# Editing a nanobody against limonene-1,2-epoxide hydrolase

The target is limonene-1,2-epoxide hydrolase from Sphingomonadales, and the binder is a nanobody. The site poses a mixed chemical problem. Greasy side chains lie beside acidic and basic ones, and strands and loops expose backbone groups that want hydrogen-bond partners. A binder has to cover the greasy parts without stranding a charge there, and still satisfy the polar groups around them. Both the structures and the rankings below were computed from predicted complexes; nothing was measured, so whether any of these designs binds is unknown.

Target sequence: MSAQRTVEDFLDAWSGGIDAIRCSFQGYFTDQTVWENVGMSTTVGAQQGLSIIDEFERTADMGAIIVDMMYIATDGNRVLTERIDRIMGKDGSEKLAIRLMGIFEVEGGKIVHWRDYFDTAPLTVSN

Starting nanobody: EVQLVESGGGVVQPGGSLRLSCVASRIGYRLIFIAWYRQTPGNQRDWLATILINGVTNYADSVKGRFTVSRDNAKNTVYLQMNSLRPEDTALYYCRDVLRGYWGQGTLVTVSS

Backbone model:
């Protein structure tokens, strides 16, 4: 399985709901996987990553994440994405849409490093 | 390190109202995903309400209809308006930056006759 397919399958699973998101972290992360939301948080392993997912589910009533892939490119085992992550409520409403760039490093069908860069300026509303 | 600072706590009679505020200590720190929690002694912090930078809100059933979270983006401030207060609302109230994992120091609300 290519590095690109690994990342696509990981991200595509999120549309399947909270349980699918949890399974994707458990299936695609190692216990040493580093996930960085640059400037915000860094986690190691699936359990720390899932604690962030759990808080989103509780506090934003998150039911799924719909990923709109804009561009994807692969350089060896590194996969670069430009995408929009749409956080969907359990009621089907869109709670937040995040435009971002991400880089994934894949080894043996597992994500070993993942960094997401997103600009919070478009989320800020000037009064 | 950025600090979140809550204010507006105090003593109020049952049925009364208070407005809490949450601000960041650092200029340019954006309040994107802010949640209010409260804590009584010996218990875990309970989630109450959330507001996102785009104005989307979510409430725990226990406070729905009585509490309103809002924001003023020009002042980079998040508010919790608490109405029809009850003695069981007595707690230490915190704001939390959910994306970054930071907590404020808390502000005490006491509801007593």
């Amino acid at each position: 399985m290519s590095a690109q397919r690994t990342v696509e399958d990981f991200l595509d699973a999120w549309s399947g709901g909270i349980d699918a998101i949890r399974c994707s972290f458990q299936g695609y992360f190692t216990d040493q996987t580093v996930w960085e939301n640059v400037g915000m948080s860094t986690t190691v392993g699936a359990q720390q990553g899932l604690s962030i997912i759990d808080e989103f589910e509780r506090t934003a009533d998150m039911g799924a994440i719909i990923v709109d892939m804009m561009y994807i490119a692969t350089d060896g085992n590194r996969v670069l994405t430009e995408r929009i992550d749409r956080i969907m409520g359990k009621d089907g409403s869109e709670k937040l849409a995040i435009r971002l760039m991400g880089i994934f490093e894949v080894e043996g069908g597992k994500i070993v490093h993942w960094r997401d860069y997103f600009d919070t300026a478009p989320l800020t509303v000037s009064n | 390190e950025v600090q979140l600072v809550e204010s507006g706590g105090g003593v109020v009679q049952p049925g009364g109202s208070l407005r809490l505020s949450c601000v960041a200590s650092r200029i340019g720190y954006r309040l994107i995903f802010i949640a209010w929690y409260r804590q009584t002694p010996g218990n875990q912090r309970d989630w109450l309400a959330t507001i996102l930078i785009n104005g989307v809100t979510n409430y725990a059933d226990s406070v729905k209809g009585r509490f309103t979270v809002s924001r003023d983006n020009a002042k980079n401030t998040v508010y919790l308006q608490m109405n029809s207060l009850r003695p069981e609302d007595t707690a230490l109230y915190y704001c939390r930056d959910v994306l970054r994992g930071y907590w404020g120091q808390g502000t005490l609300v006491t509801v007593s006759s």

Residues are numbered sequentially along each chain, not by an antibody numbering scheme.

In the starting design, the binder's F33 (CDR1) sat against the target's F56, T59 and A60, while V98 and L99 (CDR3) also met F56. R96 (CDR3) formed a salt bridge with the target's E55. In CDR2, T50 and N58 hydrogen-bonded to the backbone of T59, and N54 to the backbone of K95. Each mutant below carried one edit to the current lead, which at first was this design.

## L52H

Binder residue L52 sits in CDR2, where its greasy side chain rested against the target's K95. The edit put histidine, a more polar ring, in its place. The mutant ranked far lower than the current lead, which stayed as it was. The prediction no longer settled on a trustworthy placement, so there are no new contacts to read. A likely reason is that this spot favors a greasier side chain than histidine.

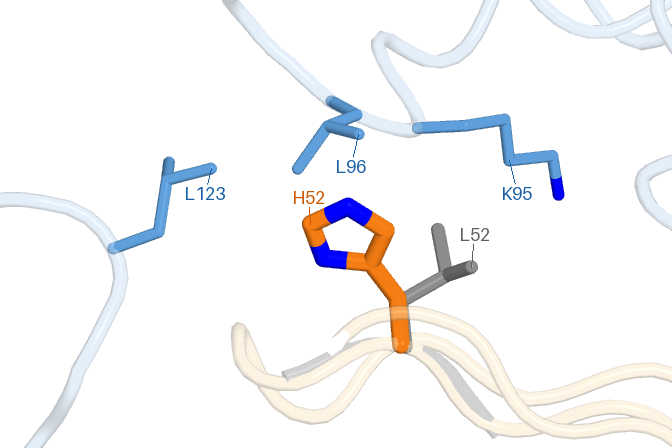
L52H, with the old side chain in gray, the new one in orange and the target's K95, L96 and L123 in blue. Only one of the repeated predictions is pictured each time, with dashes for its possible hydrogen bonds; a bond that most other predictions lack is treated as absent in the text.

## L52T

The same leucine, still touching the target's K95, was next replaced by threonine, which is smaller and carries a hydroxyl. Predicted affinity was far lower, and the current lead was kept. Once more the modelled complex was too uncertain to interpret. Threonine gives up both bulk and greasy surface, which may be what this position needs.

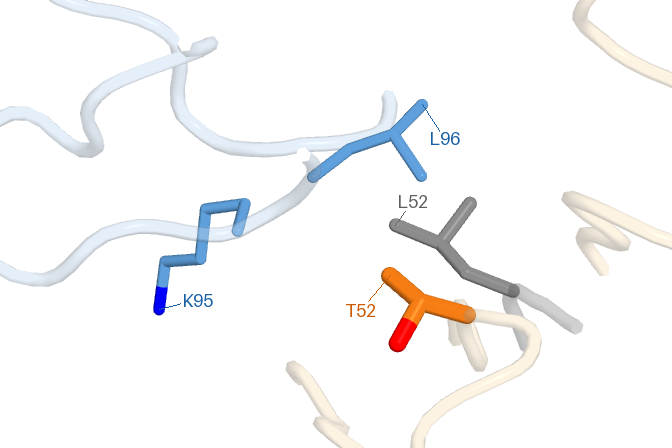
L52T in CDR2, shown with the target's K95 and L96.

## L52F

Here L52 became phenylalanine, a larger side chain that is both greasy and aromatic. This mutant ranked better than the current lead and replaced it. F52 kept the contact with the target's K95 and added A60 and L96. Elsewhere, F33 lost its contact with A60 and I53 its contact with L123. The broader greasy surface probably accounts for the gain, in keeping with the poor showing of the two more polar replacements.

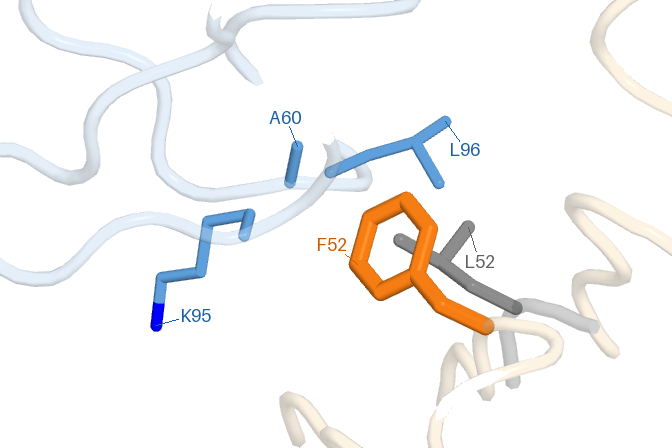
L52F in CDR2, shown with the target's A60, K95 and L96.

## Y29F

Binder residue Y29, in CDR1, sat at the edge of the interface and only grazed the target's P122. Changing it to phenylalanine removed one hydroxyl and left the ring. The mutant scored above the current lead and was carried forward. Yet F29 made no lasting contact with the target; the one recorded gain was A35, also in CDR1, now resting against T59. The contacts at position 29 therefore don't explain the improvement.

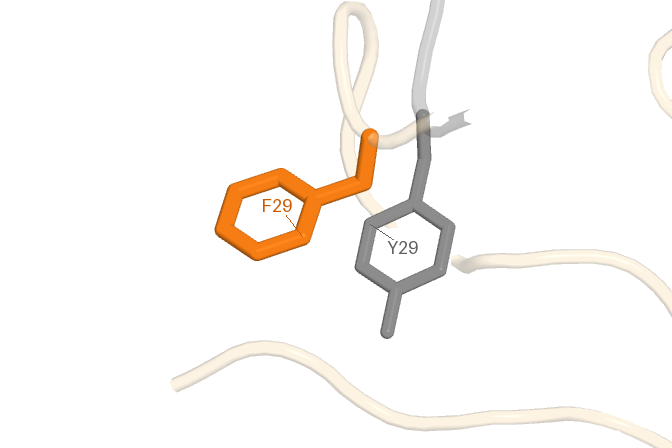
Y29F in CDR1, with no target residue close enough to be drawn.

## I53K

I53, in CDR2, lay against P122 in one of the target's loops. The edit swapped this greasy side chain for lysine, which is long and positively charged. The result was expected to be a much weaker binder, and the current lead did not change. No dependable pose came out of the prediction. Lysine's charge was probably a poor match for a spot where a greasy side chain had met a proline.

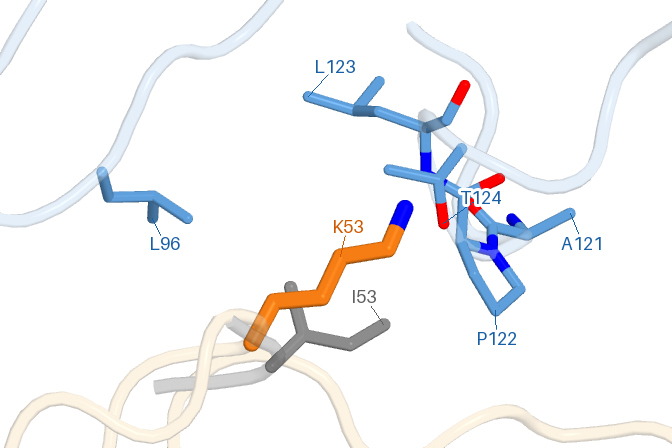
I53K in CDR2, shown with the target's L96, A121, P122, L123 and T124.

## I32Q

I32, in CDR1, touched the target's L96 and T120. Glutamine, the replacement, is also a fairly long side chain, but it ends in a polar amide. The mutant ranked far worse, so the current lead stood. Its binding mode could not be placed with any assurance. Setting a polar amide against a leucine offers little in return for the greasy contact given up, which may be the cause.

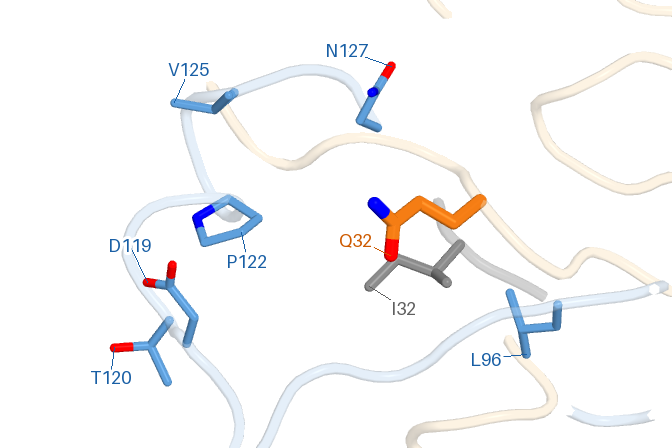
I32Q in CDR1, shown with the target's L96, D119, T120, P122, V125 and N127.

## G101L

G101, in CDR3, has no side chain beyond a hydrogen and made no steady contact with the target. The edit introduced leucine, adding a sizeable greasy group. Predicted affinity was far higher, and this mutant became the current lead. L101 now reached the target's S41 and I52, and the backbone of neighboring L99 gained a hydrogen bond to S41. R96 lost a packing contact with E55. Filling an unused spot with greasy surface, particularly against I52, is the likeliest reason.

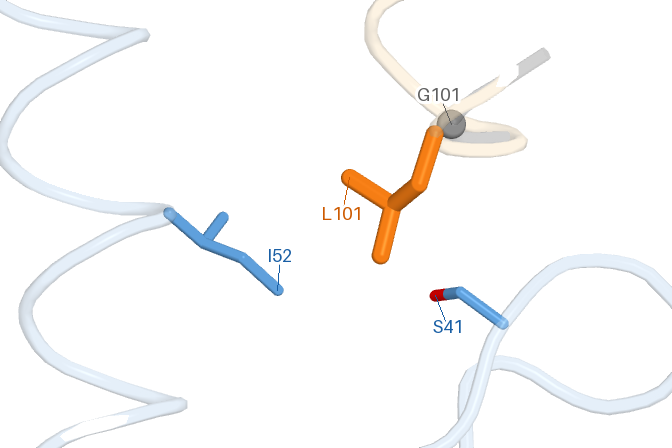
G101L in CDR3, shown with the target's S41 and I52.

## R100V

R100, in CDR3, lay along the target's M40. Valine, the replacement, is shorter, greasy and uncharged. This mutant scored below the current lead, which was retained. V100 hardly met M40. F33 and N54 picked up contacts with the target's L96, and F33 also reached I98, but F33 lost T59, while N58 lost its packing against A60 and its hydrogen bond to K95. Valine is probably too short to cover the methionine as arginine did.

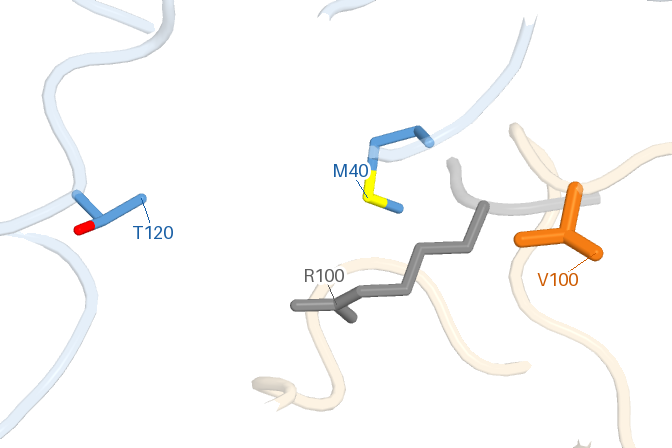
R100V in CDR3, shown with the target's M40 and T120.

## N54Y

The side chain of N54, in CDR2, hydrogen-bonded to the backbone of the target's K95. The edit exchanged it for tyrosine, which is much bulkier and aromatic. The mutant was expected to bind far more weakly, and the current lead went on unchanged. Y54 held no steady contact with the target. V56 also lost its contact with K95, and the backbone of L99 its hydrogen bond to S41. Tyrosine's size probably did not suit a place where a compact polar side chain had fitted.

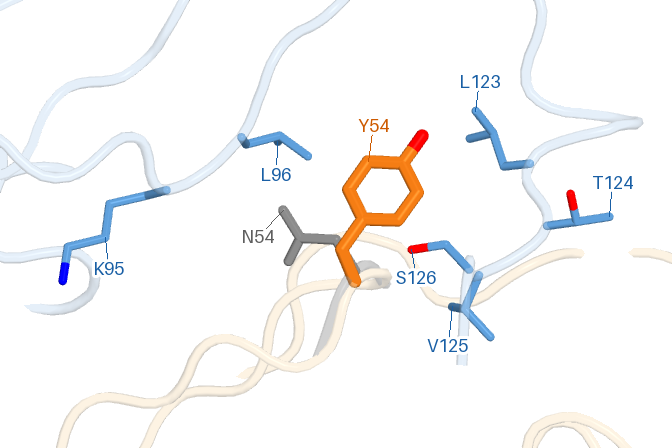
N54Y in CDR2, shown with the target's K95, L96, L123, T124, V125 and S126.

## F33W

F33, in CDR1, rested on the target's F56 and T59. Tryptophan, the replacement, is a larger aromatic that can also hydrogen-bond. It ranked higher than the current lead and took its place. W33 touched F56, A60, I87 and L96, and hydrogen-bonded to T59. R30, nearby in CDR1, gained a salt bridge with the target's D119 and a backbone-to-backbone hydrogen bond with T120. The wider aromatic surface is a plausible reason, though R30's new contacts may have contributed as well.

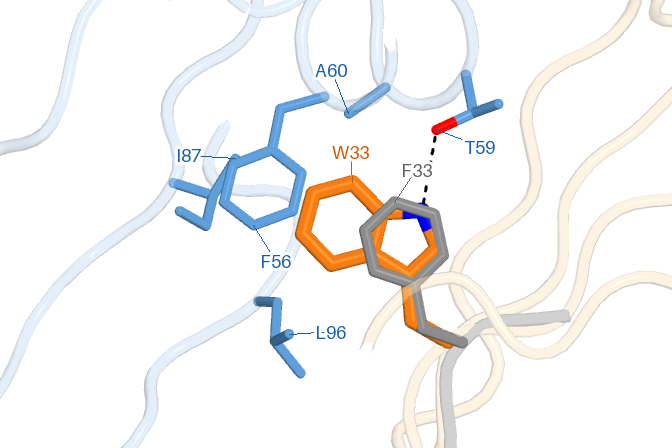
F33W in CDR1, shown with the target's F56, T59, A60, I87 and L96.

## F29Y

This edit returned position 29, in CDR1, to tyrosine, now in a changed setting. F29 had made only slight contact with the target's T120 and P122. The mutant ranked about level with the current lead, which was not replaced. Y29 had no steady contact of its own. Around it, I32 gained T120 and lost F118, Y37 gained R58 and T59, I53 lost L123, and R30 lost its backbone hydrogen bond with T120. These exchanges may roughly cancel; either way, the hydroxyl seems to matter little here.

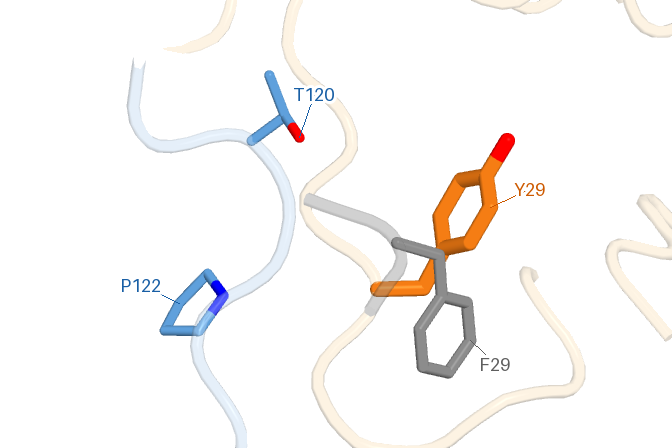
F29Y in CDR1, shown with the target's T120 and P122.

## F52K

F52, in CDR2, covered the target's A60, K95 and L96. The edit replaced its aromatic ring with lysine's flexible, positively charged chain. Predicted affinity was far lower, and the current lead remained. The model gave no reliable arrangement of the two proteins. Lysine loses the aromatic surface and brings a positive charge close to K95, which would be expected to repel it.

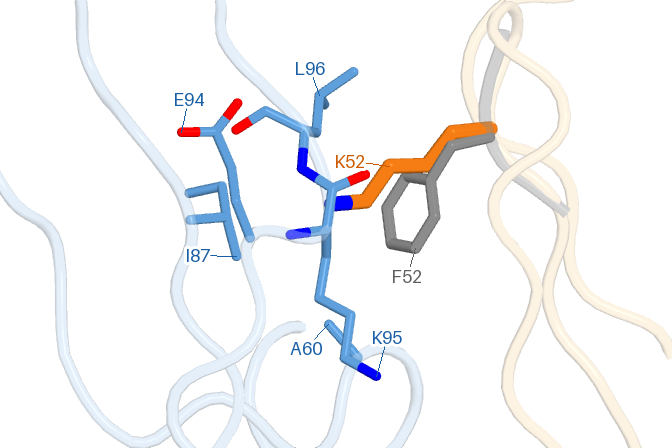
F52K in CDR2, shown with the target's A60, I87, E94, K95 and L96.

## V56I

V56, in CDR2, rested against the target's K95. Isoleucine is the same kind of side chain, larger by one carbon. The mutant scored about the same as the current lead, which was kept. I56 touched K95 just as valine had, and no other contact changed. The extra carbon apparently found nothing further to touch.

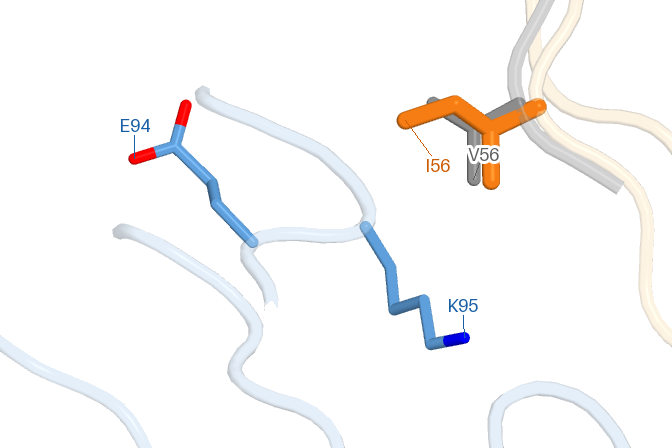
V56I in CDR2, shown with the target's E94 and K95.

## T50D

T50, in CDR2, both rested on the target's T59 and hydrogen-bonded to its backbone. Aspartate is of similar size but negatively charged. This mutant ranked far below the current lead, which stayed in place. The predicted pose could not be relied on. A charge introduced where a small neutral side chain had been is the simplest explanation.

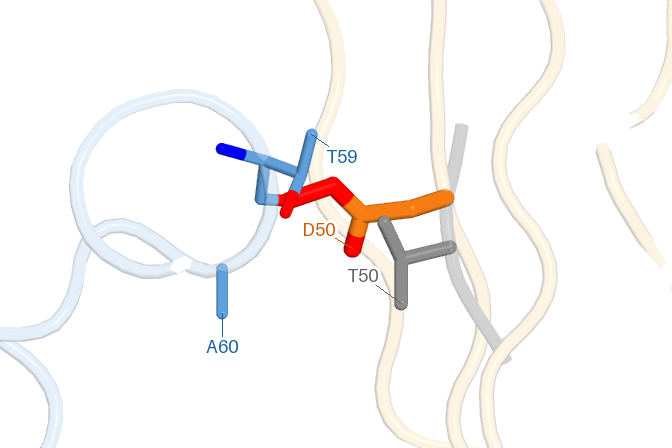
T50D in CDR2, shown with the target's T59 and A60.

## T50N

The same threonine, with the same two contacts to T59, was changed to asparagine, which is polar but uncharged. The mutant was expected to be a much weaker binder, and the current lead held. N50 nevertheless kept both the packing and the backbone hydrogen bond. W33 gained packing on T59 and Y37 a hydrogen bond to R58, while R30 lost its contacts with D119 and T120, salt bridge included. The contacts at position 50 don't explain the drop; the losses at R30 may be part of it.

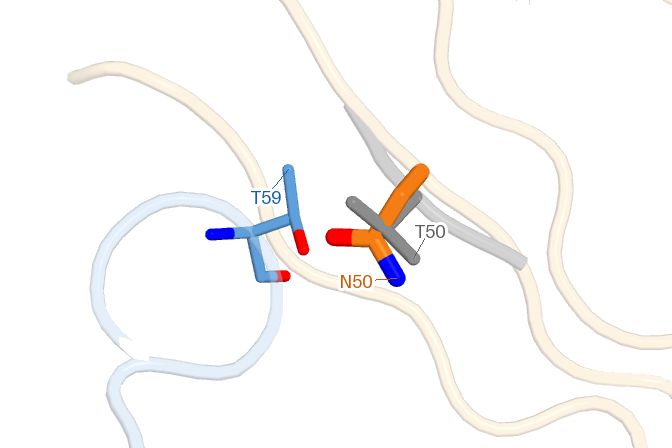
T50N in CDR2, shown with the target's T59.

## F52R

F52, with its contacts to the target's A60, K95 and L96, was replaced by arginine, which is long and positively charged. The mutant ranked far worse, leaving the current lead as it was. The whole pose shifted, and R52 only brushed L96. R30 lost its contacts with D119 and T120, while I32 gained T124, W33 gained T59 and Y37 a hydrogen bond to R58. As with lysine, a positive charge near K95 and the loss of the aromatic ring probably count against it.

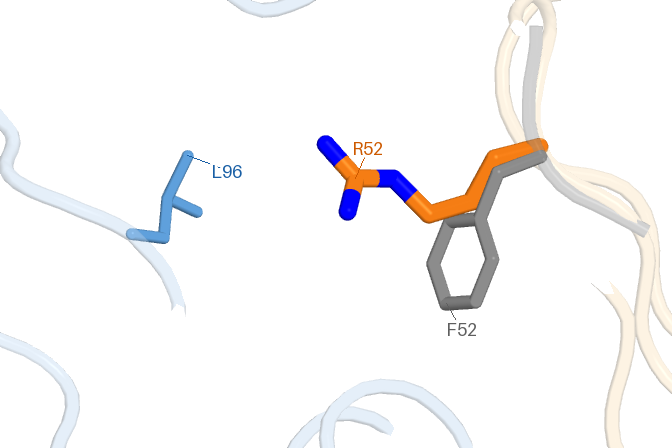
F52R in CDR2, shown with the target's L96.

## T50H

Here T50, packed on T59 and hydrogen-bonded to its backbone, gave way to histidine, a bulkier, polar ring. Predicted affinity was far lower, and the current lead was unchanged. No credible pose emerged. The added bulk may not fit where threonine had sat close to the target.

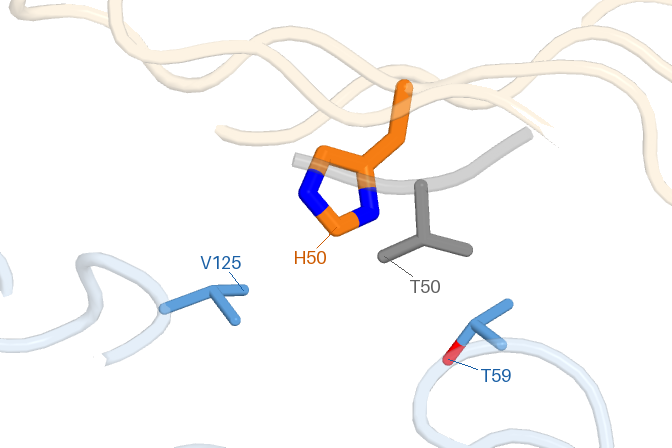
T50H in CDR2, shown with the target's T59 and V125.

## The best design

The best design overall is the lead established by F33W. It carries four edits, Y29F, F33W, L52F and G101L, and ranked far better than the starting nanobody.

Final nanobody: EVQLVESGGGVVQPGGSLRLSCVASRIGFRLIWIAWYRQTPGNQRDWLATIFINGVTNYADSVKGRFTVSRDNAKNTVYLQMNSLRPEDTALYYCRDVLRLYWGQGTLVTVSS

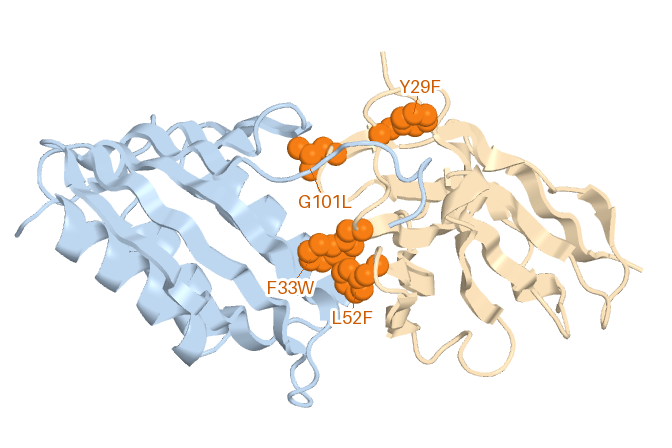
The whole final complex, with the target in pale blue, the binder in pale orange and the edited side chains as orange spheres.

## What this target wants from a binder

The predictions favor broad, greasy side chains over the middle of the site. At position 52, phenylalanine did best against A60, K95 and L96; histidine, threonine, lysine and arginine all ranked far worse than the leads they were tried on. Position 33 favors a large aromatic, with tryptophan ahead of phenylalanine, and position 101 favors leucine over glycine. Positions 32 and 53 are best left as isoleucine on this evidence, since glutamine at the first and lysine at the second were each strongly disfavored.

Polar contacts appear to need compact side chains. Asparagine at 54, bonded to the backbone of K95, was strongly preferred to tyrosine. Threonine at 50 outranked aspartate, asparagine and histidine by wide margins, although asparagine kept the same local contacts, so the reason there remains open. At position 100, arginine's reach over M40 was favored over valine.

Other positions were more forgiving. Valine and isoleucine were equivalent at 56, and at 29 phenylalanine helped in one setting but only matched tyrosine in a later one. R96, paired with the target's E55, and R30, paired with D119, look useful in the final model, but neither was varied. What the predictions advise against most clearly is a positive charge beside K95, a polar replacement for a greasy contact, and any of the tested changes to T50.